Engineer: How does a helical minibinder hold on to a beta sheet that offers flat, greasy patches right beside acidic side chains?

Analyst: That is the problem posed by this site on the lipid A 3-O-deacylase PagL from Microbulbifer. Nonpolar surface needs covering, while any polar group buried along the way needs a partner. Nothing here is measured in a lab: the structures are predicted, and each effect is judged by how the model scores the interface.

Engineer: The target sequence is MKYLLSVFFLTCSMFASAAGDSNFSLGVGVDHAGLGAKYSINRGKDKYFGSLGWKGFSDQAGSVTGWGLGWEHLVSSDSHSLGTFLGLVEVDYAGDSAVRYHGVALLYNYYFSGFSESSFVLGAAIHAGASSYDGPYYDDNTTGATVKLAYQW

The starting binder is DKLALILILVFNVIALNYYISRLFRVLRRIAAKGGDDEELKEEAKELEKKIVETAIKIIYDFSELLSQ

Predicted starting complex, target first:
Amino acid sequence: MKYLLSVFFLTCSMFASAAGDSNFSLGVGVDHAGLGAKYSINRGKDKYFGSLGWKGFSDQAGSVTGWGLGWEHLVSSDSHSLGTFLGLVEVDYAGDSAVRYHGVALLYNYYFSGFSESSFVLGAAIHAGASSYDGPYYDDNTTGATVKLAYQW
Amino acid sequence: DKLALILILVFNVIALNYYISRLFRVLRRIAAKGGDDEELKEEAKELEKKIVETAIKIIYDFSELLSQ
Repeated sequence: MKYLLSVFFLTCSMFASAAGDSNFSLGVGVDHAGLGAKYSINRGKDKYFGSLGWKGFSDQAGSVTGWGLGWEHLVSSDSHSLGTFLGLVEVDYAGDSAVRYHGVALLYNYYFSGFSESSFVLGAAIHAGASSYDGPYYDDNTTGATVKLAYQW
Repeated sequence: DKLALILILVFNVIALNYYISRLFRVLRRIAAKGGDDEELKEEAKELEKKIVETAIKIIYDFSELLSQ
């Protein structure tokens, strides 16, 4: 047991050291795959990120989790970014089933304290996606818009 | 307190995204019917109203959070 704890602490310490140019955020938005977490690595004016989140709850269809990958680029200042996200962009429900739309989003984010700093983040996105669900009453494709609120550390 | 405001904000952002998603679907259905469904048009108006109302709530609550 004590060796597992030691390995765990060493792994966490290495992870913290490697996080010097990285951020972690919690929030709501398409680039958080719904209500979720976003881990990002900053390289100059670019942020590369992955997200894992929760897009919905249904007693009949259960909960839907999603994930995706993305990129943001600073524009005009340290606070404004434009970017893209590839992953789960929308979920719809059909009786007892969840219809998952995977696709692309174009992102705008505003970082109140700065792109790489601990900050509130407010943003918006437009997205397009497709589903392989072959049932009645569903669009094969979707488009939409979302807003984002998150906190980044 | 701050936790209560944060939870309300998260709920309202989720709700706003839900209303926006529904509005896009309703607008596509209106277009598919050539604008020939007054019930769908009325639903779109109601969704636009809910979107504006929810956005205002978010702005108000976020401003309150920042003032703390």

Where do they meet?

Analyst: Binder helix 1 lies across the target's strands. L9, V13, I14, L16 and I20 cover nonpolar surface that includes target V28, A145, V147 and L149, and F24 rests on target T143 to A145. Binder N17, S21, R25 and R28 supply hydrogen bonds and salt bridges. From helix 2, F62 and L65 reach the patch around target F120. Each mutant is compared with the reference, the best design so far.

Engineer: What happens with L9N and F24K?

Analyst: The pair brings a large predicted loss. In the reference, binder L9 touches target L149 and F24 covers T143, G144 and A145, whereas the mutant has no reliable placement. Both mutations put polar groups where nonpolar ones were packed, which probably explains it, though their shares are unknown.

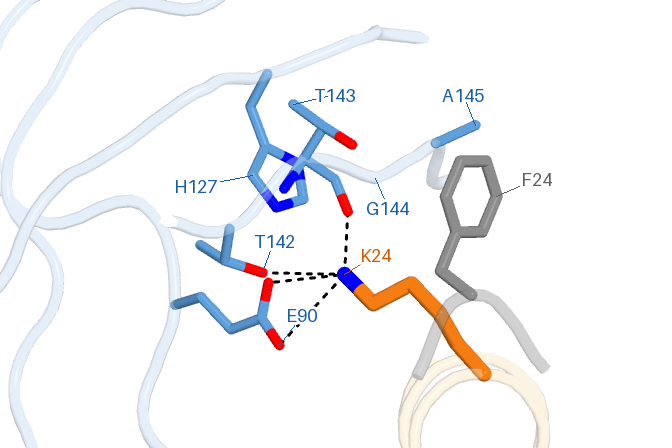
F24K beside target T143, G144 and A145, with the old side chain gray, the new one orange and target residues blue. Only one of the repeated predictions is pictured each time, with dashes for its possible hydrogen bonds; the text goes by what most predictions agree on, which may be fewer bonds.

Engineer: And I14M with E39D?

Analyst: This mutant scores above the reference and replaces it. In helix 1, I14 meets only target V28, while the longer, flexible methionine also reaches L35 and W54. Position 39, in helix 2, makes no lasting contact with either side chain. The added nonpolar coverage is the likelier cause, but neither mutation appears alone.

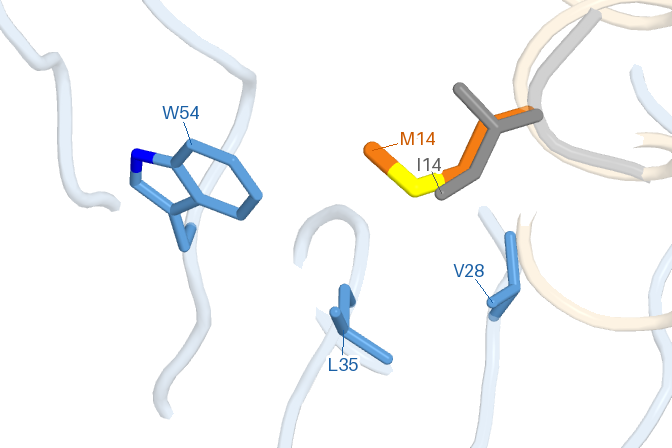
I14M with target V28, L35 and W54.

Engineer: What about N17L plus R28N?

Analyst: It is a far poorer predicted binder. Binder N17 lies against target T146 and hydrogen-bonds to the V147 backbone, which a leucine side chain cannot do. R28 forms a salt bridge with target D139 and hydrogen bonds with T142 and the T143 backbone, and asparagine lacks its charge and reach. The model finds no convincing pose, and either mutation could be responsible.

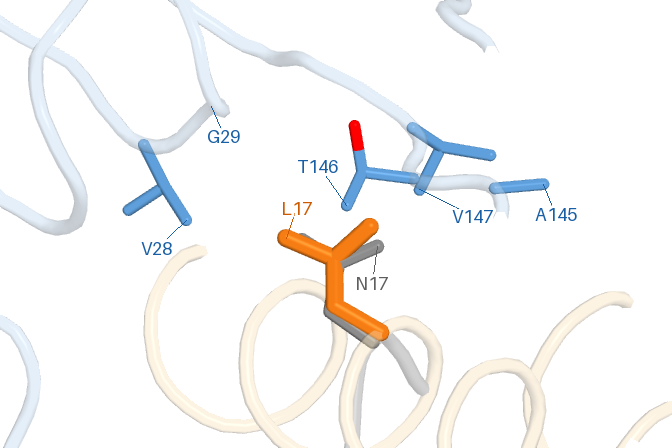
N17L overlaid on the reference pose, near target A145, T146 and V147.

Engineer: How do S21H and F62M fare?

Analyst: The modelled interface deteriorates. Binder S21 hydrogen-bonds to target E90, while histidine merely leans on it. In helix 2, F62 spans target F112, F120 and L149, but methionine keeps only F112. Binder L66 also shifts from F120 to F112, M14 loses L35, and N17 picks up V147. Thinner coverage of the aromatic patch may matter, as may the lost hydrogen bond.

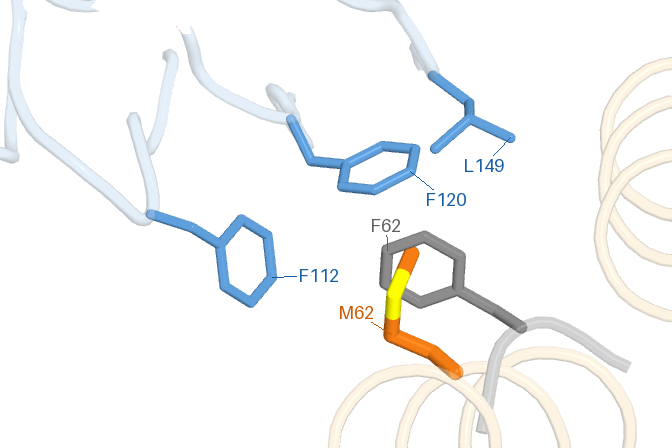
F62M with target F112, F120 and L149.

Engineer: What does F24N do by itself?

Analyst: It scores far below the reference. The ring's contacts with target T143, G144 and A145 give way to an uncertain pose, and this time a single mutation is responsible. Glycine and alanine leave a low spot on the sheet, which a broad ring presumably covers much better than a small polar amide.

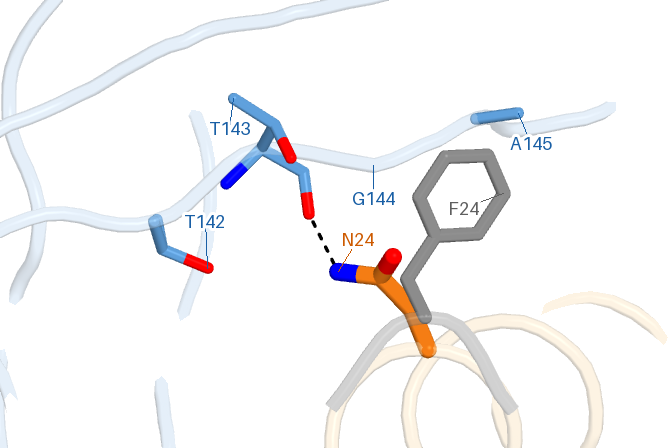
F24N with target T142, T143, G144 and A145.

Engineer: And S21I alone?

Analyst: That gives a predicted gain and becomes the reference. Isoleucine gives up the hydrogen bond to target E90, but packs against both E90 and T146. Elsewhere, binder R25 adds a hydrogen bond to the target's V91 backbone, and F62 reaches L122. Even a charged residue has carbon surface to pack on, and filling this space seems worth more than serine's bond.

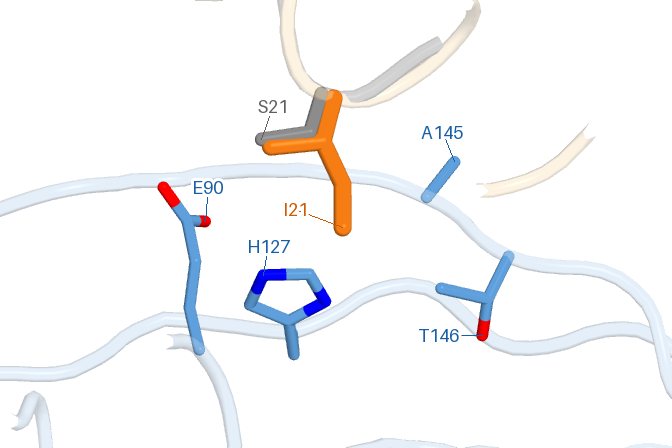
S21I with target E90, H127, A145 and T146.

Engineer: What comes of M14P?

Analyst: The mutant is far inferior by the score. Methionine lies against target V28, L35 and W54, but with proline the binder cannot be placed with any certainty. Proline has little reach and lacks the backbone NH that a helix needs, so it probably distorts helix 1 as well as removing packing.

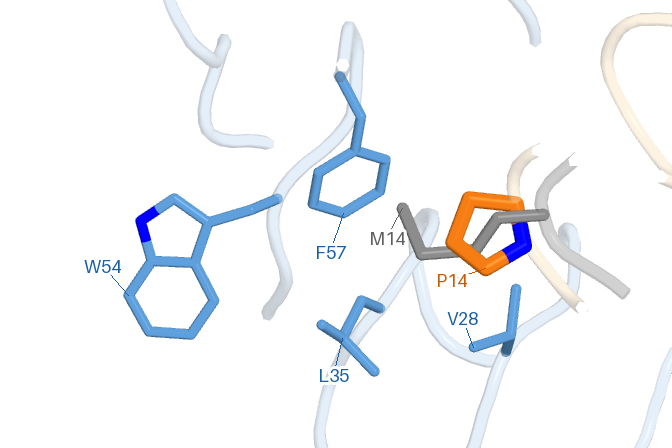
M14P with target V28, L35, W54 and F57.

Engineer: Suppose the mutations are L9R and F24Y.

Analyst: The modelled interface deteriorates sharply. Binder L9 on target L149 and F24 on G144 and A145 are replaced by a model with no dependable pose. Arginine brings charge to a greasy spot, and tyrosine adds a hydroxyl that may lack room or a partner. Since they come together, tyrosine's own effect remains open.

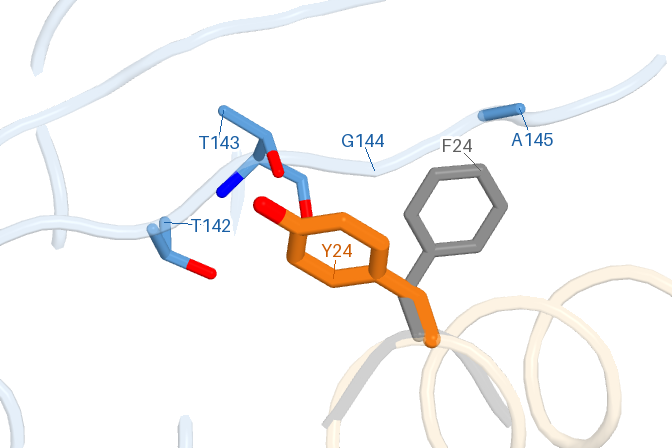
F24Y overlaid on the reference pose, beside target T142 to A145.

Engineer: What is the result for L16M with I21R?

Analyst: A large predicted loss. Methionine at 16 keeps leucine's contact with target V147. Arginine at 21 still touches E90, but lets go of T146 and forms no salt bridge despite the opposite charges. Binder F24 gains T143, while V10 loses L35 and M14 loses L35 and W54. This suggests that helix 1 sits differently, perhaps to accommodate arginine, although L16M may contribute.

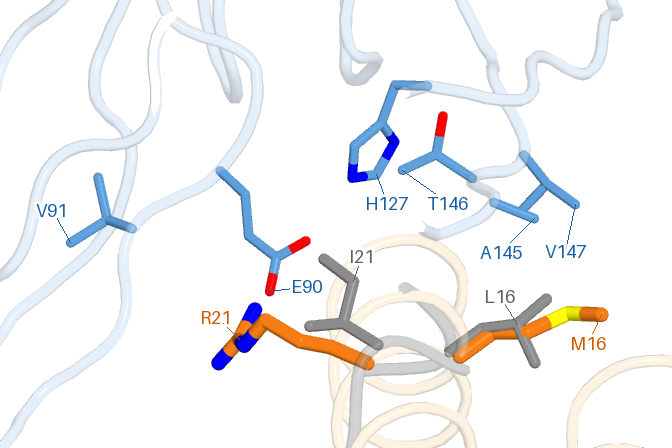
I21R and L16M with target E90, T146 and V147.

Engineer: How about F11H and I56E?

Analyst: This is a better predicted binder, and both mutations carry forward. Neither position 11 in helix 1 nor position 56 in helix 2 holds a steady contact with the target, before or after. Both become more polar, but the contacts do not explain the gain.

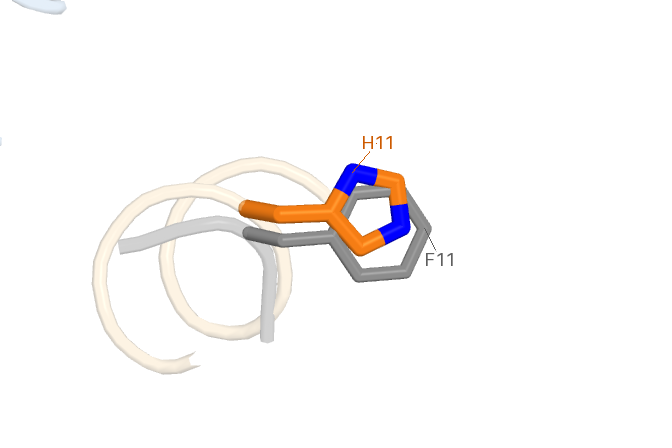
F11H, with no target residue close enough to draw.

Engineer: And D61Q?

Analyst: It scores level with the reference, which stays. This helix 2 position engages the target as neither aspartate nor glutamine, so its charge appears to matter little.

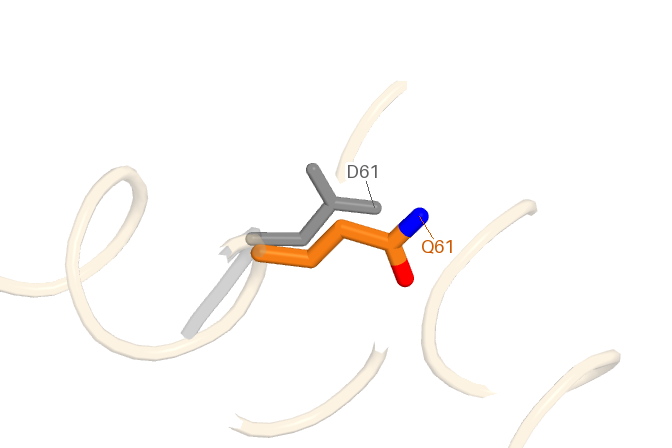
D61Q, with no target residue within drawing range.

Engineer: Where do I59F and F62L land?

Analyst: They score below the reference. Position 59 has no stable target contact either way. Binder F62 covers target F112, F120, L122 and L149, while leucine retains only L122. L66 picks up F112, and R28 loses a hydrogen bond to T143. As with methionine, a nonaromatic side chain at 62 covers less of the patch. That points to a role for the ring, though both replacements come with a second mutation.

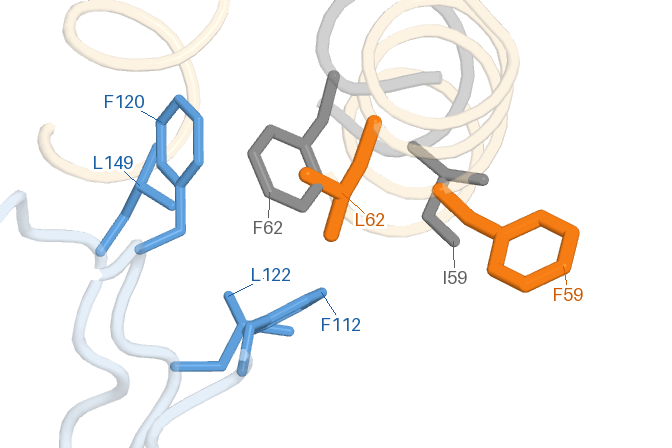
F62L and I59F with target F112, F120, L122 and L149.

Engineer: What does K2L change?

Analyst: The modelled interface is essentially unchanged, so the reference stands. At the start of helix 1, neither lysine nor leucine settles against the target, and the extra nonpolar surface apparently has nothing to cover.

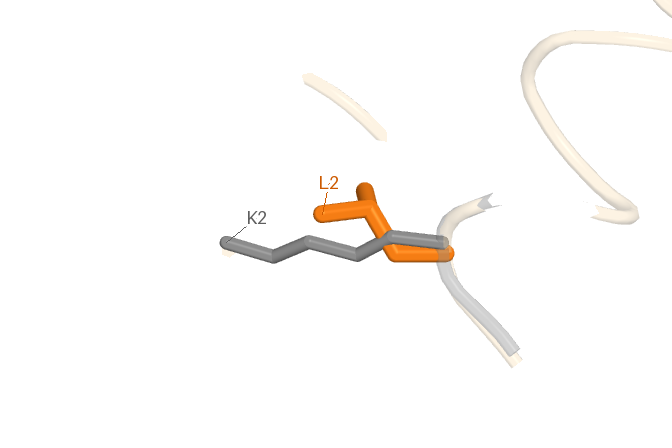
K2L, with no target residue near enough to show.

Engineer: What about L9F together with R25H?

Analyst: The pair is far inferior by the score. Binder L9 touches target L149, while R25 forms salt bridges with E90 and D92 and hydrogen-bonds to the V91 backbone. The mutant yields no trustworthy pose. Histidine is shorter and mostly neutral, so it probably cannot serve those acids, and phenylalanine may also crowd position 9.

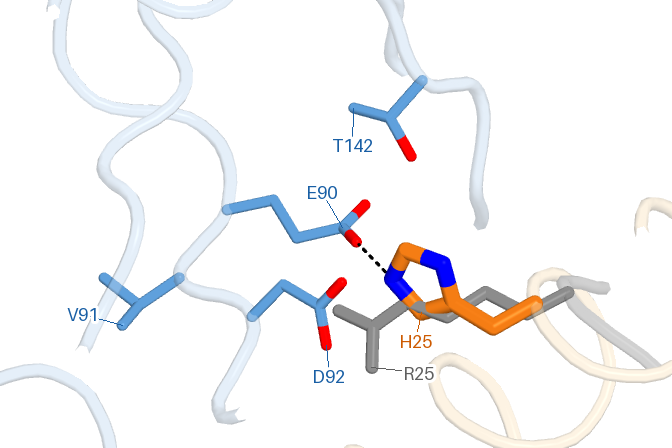
R25H with target E90, V91, D92 and T142.

Engineer: And I8S with S67N?

Analyst: There is no clear predicted gain or loss, and neither is kept. Position 8 in helix 1 and position 67 at the end of helix 2 lack persistent target contacts in both designs.

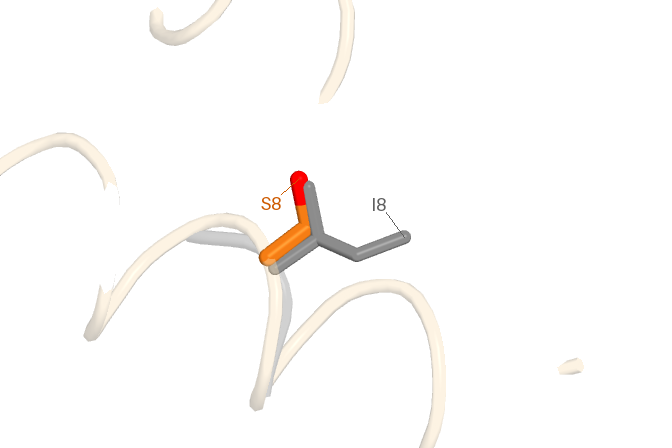
I8S, with no target residue close enough to appear.

Engineer: What if S67N stands alone?

Analyst: It also scores about the same, leaving the reference in place. Asparagine finds no partner on the target, just like serine. Taken with the previous mutant, this suggests that I8S is roughly neutral too.

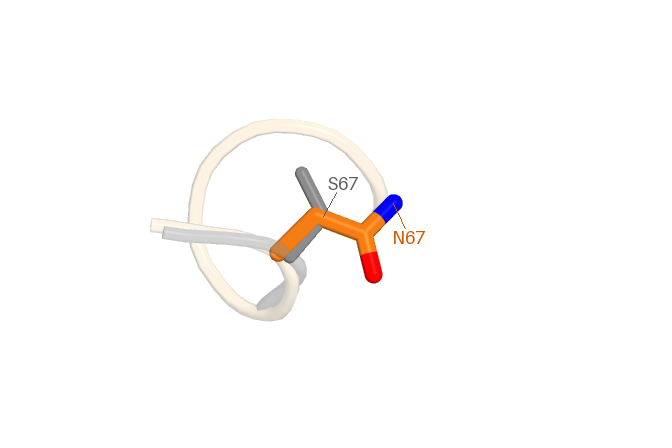
S67N, with no target residue in drawing distance.

Engineer: How does I20V with I21T compare?

Analyst: It is a much poorer predicted binder. Valine at 20 still meets target A145, but threonine at 21 keeps only E90 and loses T146. Binder F24 gains T143, while R28 loses its bond to T142 and F62 leaves F120 and L122. Shrinking two neighbors may change how the whole binder is seated, though their effects cannot be separated.

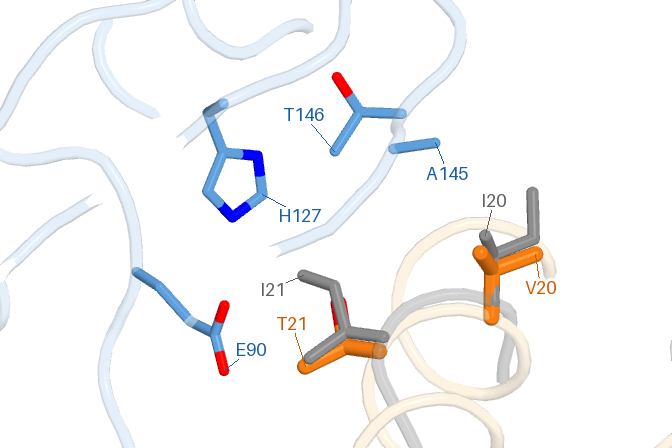
I21T and I20V with target E90, H127, A145 and T146.

Engineer: And K49R plus S63T?

Analyst: The mutant is comparable by the score and is not carried forward. Both are conservative mutations in helix 2, at positions that make no consistent target contact before or after.

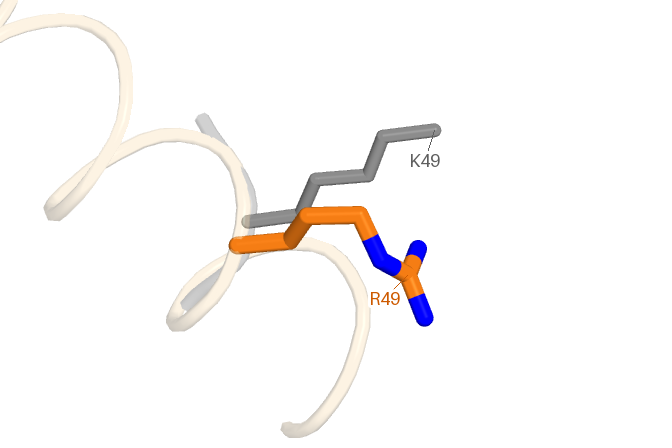
K49R, with no target residue close enough to include.

Engineer: Which design comes out best overall?

Analyst: The one carrying F11H, I14M, S21I, E39D and I56E. It scores far above the start, and its interface is predicted with confidence.

Its sequence is DKLALILILVHNVMALNYYIIRLFRVLRRIAAKGGDDEDLKEEAKELEKKIVETAEKIIYDFSELLSQ

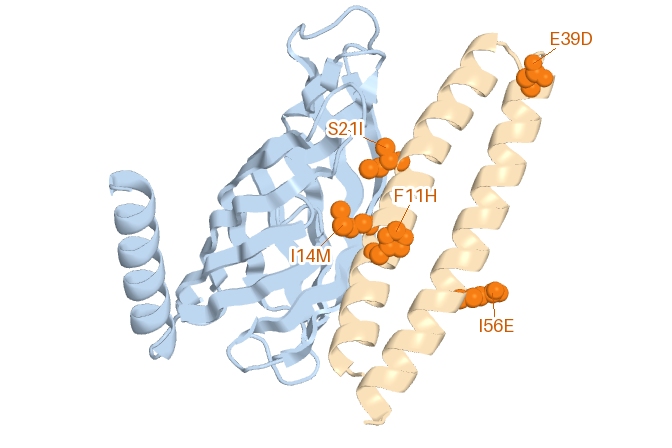
The whole final complex, with the target pale blue, the binder pale orange and side chains that differ from the start as orange spheres.

Engineer: So what does this target want from a binder?

Analyst: The predictions favor a nonpolar face along helix 1. Binder L9, V10, V13, M14, L16 and I20 cover target V28, L35, A145, V147 and L149, with a long, flexible side chain apparently useful at 14. They favor isoleucine at 21 against E90 and T146, and phenylalanine at 24 over G144 and A145. On helix 2, F62 spans the patch of F112, F120, L122 and L149, supported by L65 and L66.

The polar contacts are specific. In the final model, binder N17 bonds to the target's V147 backbone, R25 pairs with E90 and D92, R28 bonds to T142 and T143, and R29 now makes the salt bridge to D139.

The predictions argue most directly against proline at 14 and a small polar residue at 24. From paired mutations, and so less certainly, they also disfavor replacing L9 or N17, shortening R25 or R28, putting histidine, arginine or threonine at 21, and removing the ring at 62.